# Refining a minibinder against a Burkholderiales winged helix-turn-helix protein

The target is a winged helix-turn-helix domain-containing protein from Burkholderiales, possibly just one domain of it.

Target sequence: MQPKPFFMQNQFKEAAMLERSRQTVLNSADWLTVAQIAERTGSNQASLHELFGQWVRERRIFTICRDDVDYFPGYGLDAGAGWQPFKGLRTVLEVFGDARDGWGLAYWFLSANSFLEWE

The site is largely helical, offering aromatic and aliphatic side chains for packing and exposed backbone for hydrogen bonds, and it extends into a short C-terminal tail. The binder has 94 residues and four helices.

Starting binder sequence: MSSSSPFEPIREFLDERIEKVESRPADSPEGEAFKRQALRNLRAMKRAAEEASDAREFVRRLREHIPAAFSFADEEGFGRSGSIAFIFRTLDDL

Every structure and every effect on binding described here is computed rather than measured.

At the outset, binder helices 1 and 2 lie against target Phe115, Leu116 and Trp118. Helix 3 covers target Val92, Val95 and Trp108, and a long loop leads on to helix 4, which meets target Tyr75, Phe86 and Phe109. Each round mutates the working design, the best one so far. Residues belong to the binder unless marked as the target's.

## Round 1: Arg17→Leu, Leu62→Ala and Ala73→Pro

Predicted affinity falls sharply with Arg17→Leu, Leu62→Ala and Ala73→Pro. The variant cannot be placed reliably, so only the old contacts offer clues. Leucine cannot reproduce the hydrogen bonds from Arg17, in helix 1, to the backbone of target Leu116 and Trp118. Alanine probably falls short of target Trp108, which Leu62 reaches from helix 3, and proline may constrain the loop. Any of these could contribute, and the starting design stays.

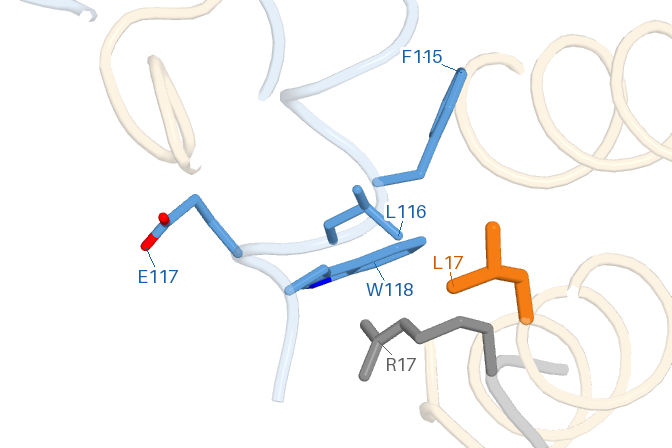
Arg17→Leu, with the old side chain in gray, the new one in orange, and target residues including Leu116 and Trp118 in blue. Throughout, dashed lines are the polar contacts of just the one model drawn; the description keeps to bonds found in a majority of the models.

## Round 2: Leu42→Ile and Phe88→Tyr

Leu42→Ile and Phe88→Tyr weaken the modelled interaction and are dropped. In helix 2, Ile42 keeps target Phe115 and adds target Leu116. Phe88, in helix 4, occupies a hydrophobic pocket that includes target Tyr75, Phe86, Leu89, Val92 and Phe109. Tyrosine hydrogen-bonds to the backbone of target Tyr75 but loses some of that packing, so its hydroxyl may cost more to accommodate than it returns.

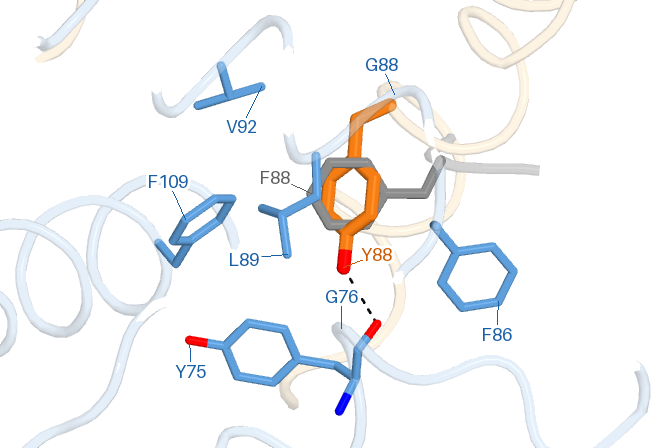
Phe88→Tyr among target Tyr75, Phe86, Leu89, Val92 and Phe109.

## Round 3: Ala38→Arg, Ile84→Leu and Phe88→Leu

With Ala38→Arg, Ile84→Leu and Phe88→Leu, computed binding goes up, and all three enter the working design. Ala38 in helix 2 touches only target Phe115, whereas the longer arginine also reaches target Trp118 and hydrogen-bonds to the backbone of target Ser114. In helix 4, Leu84 keeps the same partners, target Tyr75, Phe109 and Asn113, while Leu88 retains much of the pocket. An aromatic ring seems unnecessary there, though the gain cannot be assigned to one mutation.

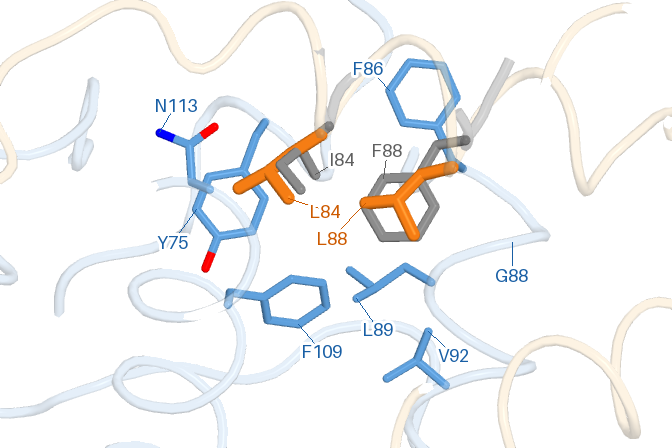
Phe88→Leu and Ile84→Leu with target Tyr75, Phe86, Leu89, Phe109 and Asn113.

## Round 4: Arg63→Met and Ser83→Asn

The modelled interaction gets much weaker with Arg63→Met and Ser83→Asn, so neither is kept. In helix 3, methionine trades the arginine's hydrogen bond to the backbone of target Val95 for broader packing against target Val95, Phe96 and Trp108. In helix 4, Asn83 still bonds to target Glu117 through its side chain, but the bond from its backbone disappears. Losing these two polar links may outweigh the extra packing.

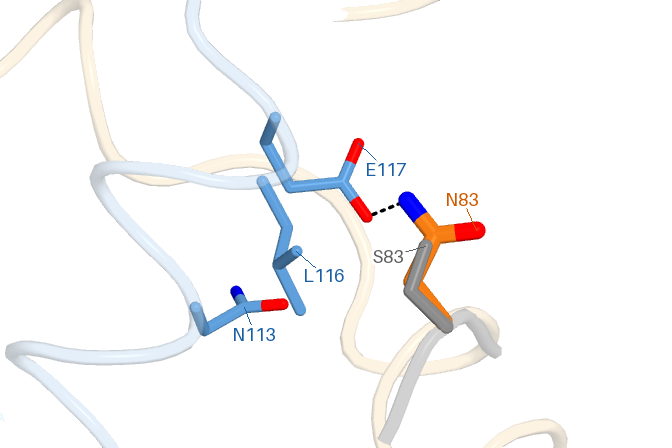
Ser83→Asn beside target Asn113, Leu116 and Glu117.

## Round 5: Val59→Ile, Phe70→Tyr and Asp92→Glu

Val59→Ile, Phe70→Tyr and Asp92→Glu leave predicted affinity about level and are not adopted. Ile59 in helix 3 still touches target Val92 and Val95. The loop's ring at position 70 moves from target Leu18, Ser21 and Tyr107 to target Leu110. At the end of helix 4, Glu92 loses the aspartate's bonds to the backbone of target Lys87 and Gly88 and approaches the like charge of target Asp78. That looks unfavorable, and the contacts do not explain why no net penalty appears.

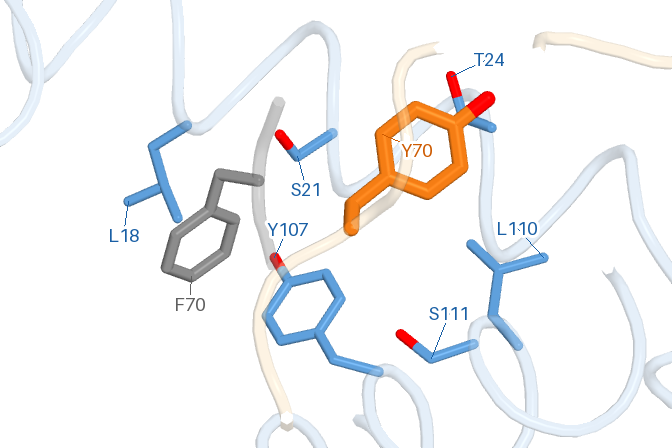
Phe70→Tyr with target Leu18, Ser21, Tyr107 and Leu110.

## Round 6: Arg24→Trp and Phe78→Leu

Computed binding goes down with Arg24→Trp and Phe78→Leu, and both loop mutations are discarded. Trp24 still rests against target Trp118 but lacks the arginine's hydrogen bond to the backbone of target Glu119. Phe78 lies against target Asn27, whereas the smaller leucine only grazes the surface. Either loss could account for the decline.

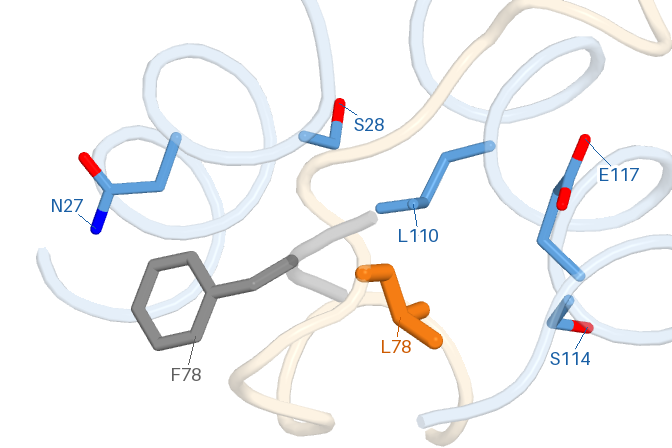
Phe78→Leu near target Asn27, Ser28, Leu110 and Ser114.

## Round 7: Leu62→Tyr and Leu91→Ile

Leu62→Tyr and Leu91→Ile bring a large fall in predicted affinity, so both leucines stay. Tyr62 keeps target Trp108 and adds target Ala112, while position 91 in helix 4 touches target Gly88 as before. In the loop, however, Pro67 loses its backbone bond to target Ser111 and Phe70 leaves target Tyr107. The bulky tyrosine may displace the loop, or the β-branched isoleucine may suit its helix poorly.

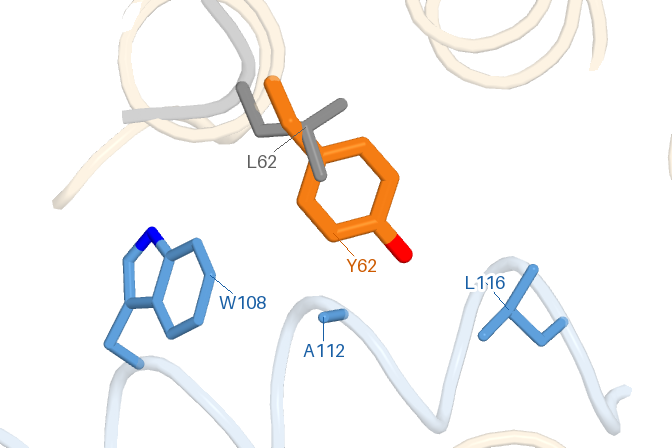
Leu62→Tyr with target Trp108, Ala112 and Leu116.

## Round 8: Arg17→Lys and Ile87→His

After Arg17→Lys and Ile87→His, the modelled interaction is far weaker, and the working design stands. No trustworthy arrangement of the complex emerges. Lysine preserves the charge but may lack the reach and geometry for the arginine's bond to the backbone of target Leu116. Ile87 in helix 4 packs against that same leucine, where a polar histidine is plausibly a poorer partner.

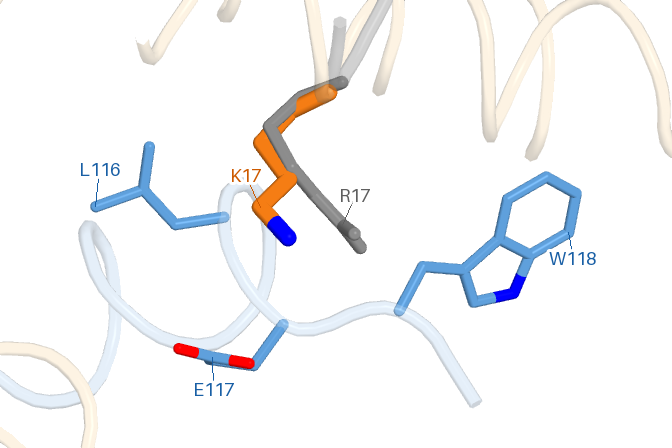
Arg17→Lys, with the variant laid onto the earlier design's pose beside target Leu116, Glu117 and Trp118.

## Round 9: Phe34→Leu, Arg63→Glu and Leu84→Gln

Phe34→Leu, Arg63→Glu and Leu84→Gln send computed binding steeply down, and none is retained. Position 34 in helix 2 has little contact to lose. Glu63 stays against target Phe96 but cannot donate the bond to the backbone of target Val95. Gln84 keeps the leucine's neighbors, including target Tyr75 and Phe109, but burying an amide against those rings probably costs desolvation energy. The same contacts need not mean equally good chemistry.

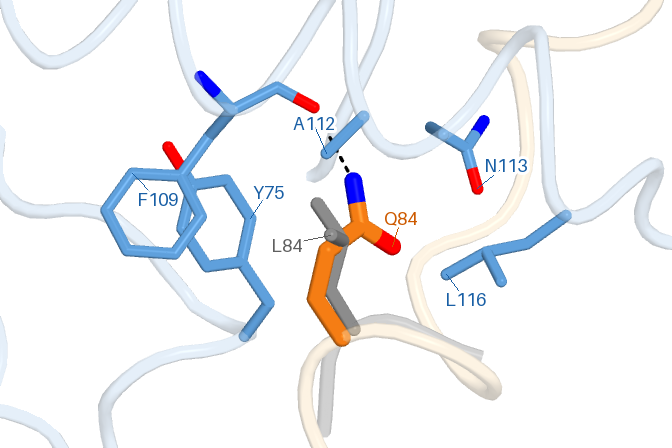
Leu84→Gln among target Tyr75, Phe109 and Asn113.

## Round 10: Ala73→Ile and Ala85→Ser

Predicted affinity rises with Ala73→Ile and Ala85→Ser, and both are carried forward. Ala73 has no consistent partner, whereas isoleucine reaches from the loop to target Leu110 and Ser111. In helix 4, Ser85 replaces the alanine's packing against target Tyr75 with a hydrogen bond to its backbone, and also touches target Phe86. Together these additions appear to outweigh the packing lost at Ile66.

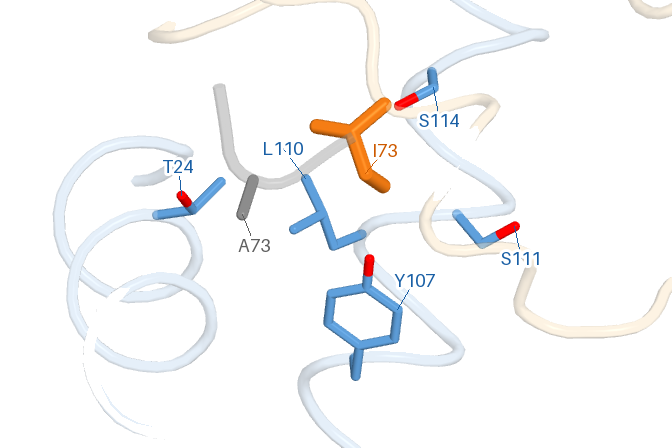
Ala73→Ile, with the old binder laid onto the new pose near target Thr24, Leu110 and Ser111.

## Round 11: Glu76→Tyr and Gly82→His

Glu76→Tyr and Gly82→His make the modelled interaction weaker and are set aside. The loop's Glu76 hydrogen-bonds to target Trp118, and Gly82 in helix 4 brushes target Glu117. Neither replacement finds a lasting partner, so the pair seems to give up a polar contact for unused bulk.

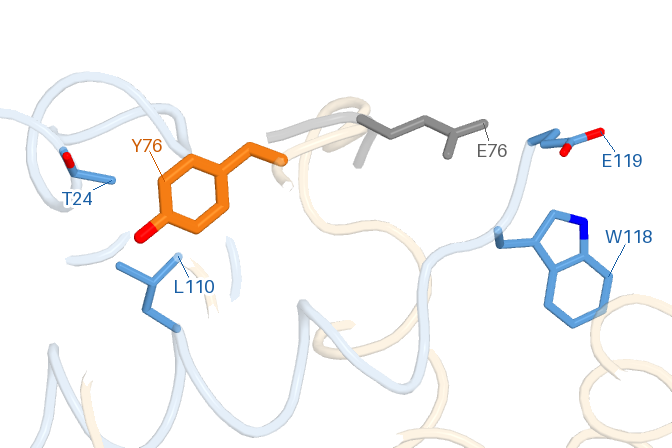
Glu76→Tyr with target Thr24, Leu110, Trp118 and Glu119.

## Round 12: Arg63→Ile and Gly82→Ala

Computed binding holds steady with Arg63→Ile and Gly82→Ala, leaving the working design as it is. Ile63 loses the bond to the backbone of target Val95 but adds packing against target Trp108, and the backbone of Ala82 bonds to target Glu117. Gains may balance losses. Arg63 is thus replaceable in this setting, which casts some suspicion on Ser83→Asn in round 4.

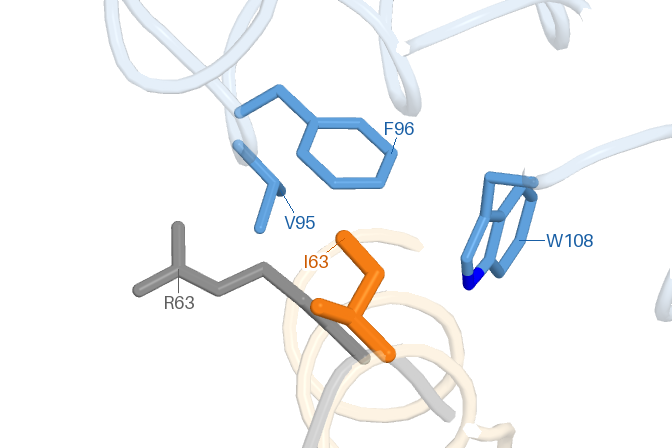
Arg63→Ile beside target Val95, Phe96 and Trp108.

## Round 13: Arg24→Asn and Leu84→Asn

With Arg24→Asn and Leu84→Asn, predicted affinity falls a long way, and both are rejected. Like the earlier tryptophan, Asn24 keeps target Trp118 but loses the bond to target Glu119. Asn84 gains a bond to the backbone of target Phe109 and stops packing against target Asn113. As in round 9, an amide seems ill suited to this aromatic patch, although neither round changes position 84 alone.

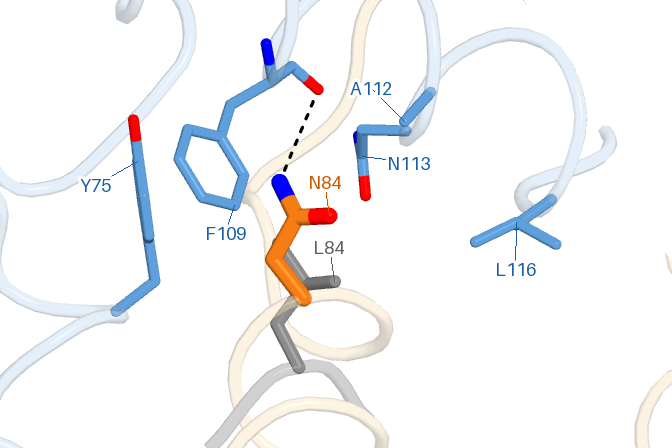
Leu84→Asn with target Tyr75, Phe109 and Asn113.

## Round 14: Val59→Ala, Ser81→Gly and Asp92→Ser

Val59→Ala, Ser81→Gly and Asp92→Ser leave the modelled interaction essentially unchanged and are not taken up. Ala59 still reaches target Val92 and Val95, while Gly81 in helix 4 only skims target Tyr75, which the serine packs against. Ser92 loses target Phe86 but preserves the bonds to the backbone of target Lys87 and Gly88. Smaller side chains apparently do most of the same work.

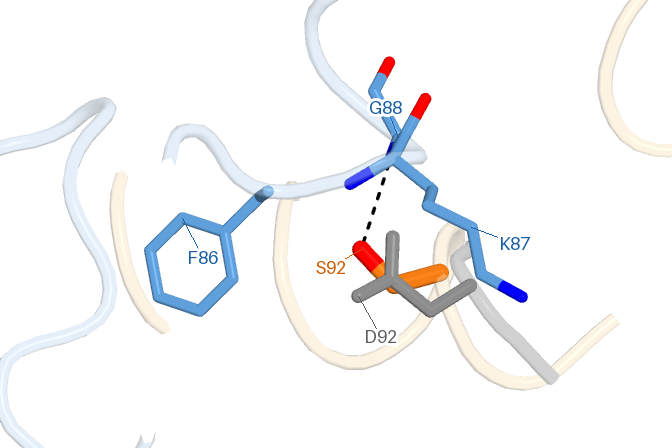
Asp92→Ser next to target Phe86, Lys87 and Gly88.

## Round 15: Arg63→Tyr and Leu91→Gln

Computed binding drops heavily with Arg63→Tyr and Leu91→Gln, so neither goes forward. The variant's placement is too uncertain to read new contacts. A rigid ring may fit poorly beside target Val95 and Phe96, and glutamine would put a polar group where leucine covers target Gly88. Both rounds that replace Leu91 fare badly, which suggests that it matters.

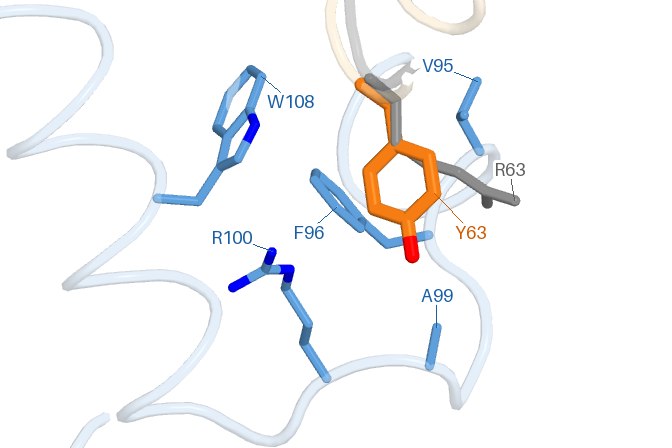
Arg63→Tyr with target Val95, Phe96 and Trp108.

## Round 16: Phe70→Pro and Asp92→Ser

Phe70→Pro and Asp92→Ser strengthen the modelled interaction, and both are kept. Position 70 shifts from target Ser21 and Tyr107 to target Leu110 and Ser111. Nearby, Ile66 loses a backbone hydrogen bond but regains packing against target Trp108, Ser111 and Ala112. Ser92 again keeps the bonds to target Lys87 and Gly88. Proline may steady the loop in a useful shape, but round 14 tests the serine in different company, so the credit remains shared.

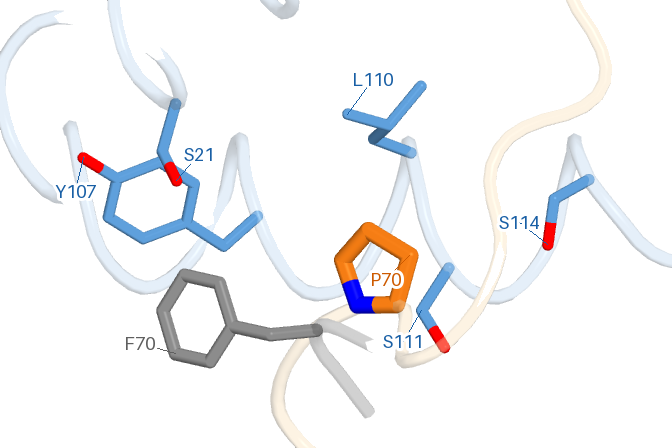
Phe70→Pro with target Ser21, Tyr107, Leu110 and Ser111.

## The resulting design

The best design is that of round 16, carrying Ala38→Arg, Phe70→Pro, Ala73→Ile, Ile84→Leu, Ala85→Ser, Phe88→Leu and Asp92→Ser. Its predicted affinity is far above that of the start, and its interface is modelled with confidence.

Final binder sequence: MSSSSPFEPIREFLDERIEKVESRPADSPEGEAFKRQRLRNLRAMKRAAEEASDAREFVRRLREHIPAAPSFIDEEGFGRSGSLSFILRTLSDL

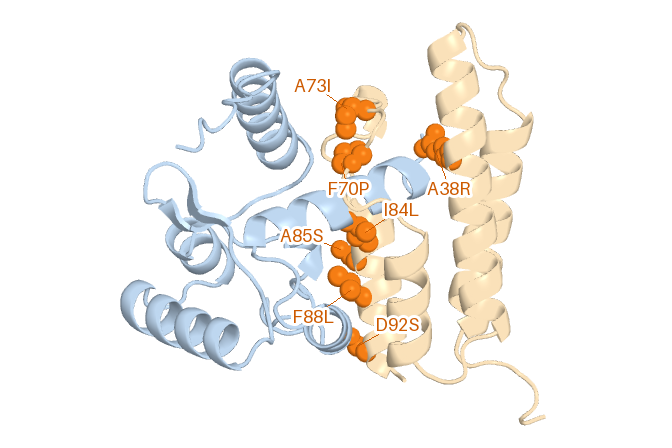
The whole final complex, with the target in pale blue, the binder in pale orange, and side chains that differ from the start as orange spheres.

## What this target wants from a binder

Because the mutations come in groups, preferences at single positions are inferences. The predictions favor an aliphatic face on helix 4: leucines at 84 and 88 against the aromatic patch around target Tyr75, Ile87 against target Leu116, and leucine retained at 91. Leu62 supplies similar packing against target Trp108. In the long loop, they favor Pro70 and Ile73 against target Leu110, with Phe78 beside target Asn27.

Around that packing, they favor hydrogen bonds to the target's backbone. Long arginines at 17, 24 and 38 reach its C-terminal stretch, while short serines at 85 and 92 serve target Tyr75, Lys87 and Gly88. Ser83 holds target Glu117. Position 59 tolerates several aliphatic sizes, and 63 can accept isoleucine, at least alongside Ala82.

The predictions argue against polar side chains at 84, 87 and 91, tyrosine at 62, 63 or 88, and replacing Arg17 or Arg24. They also caution against judging a mutation by a new hydrogen bond alone, since the variants that gain one at 84 or 88 give up packing and have lower predicted affinity.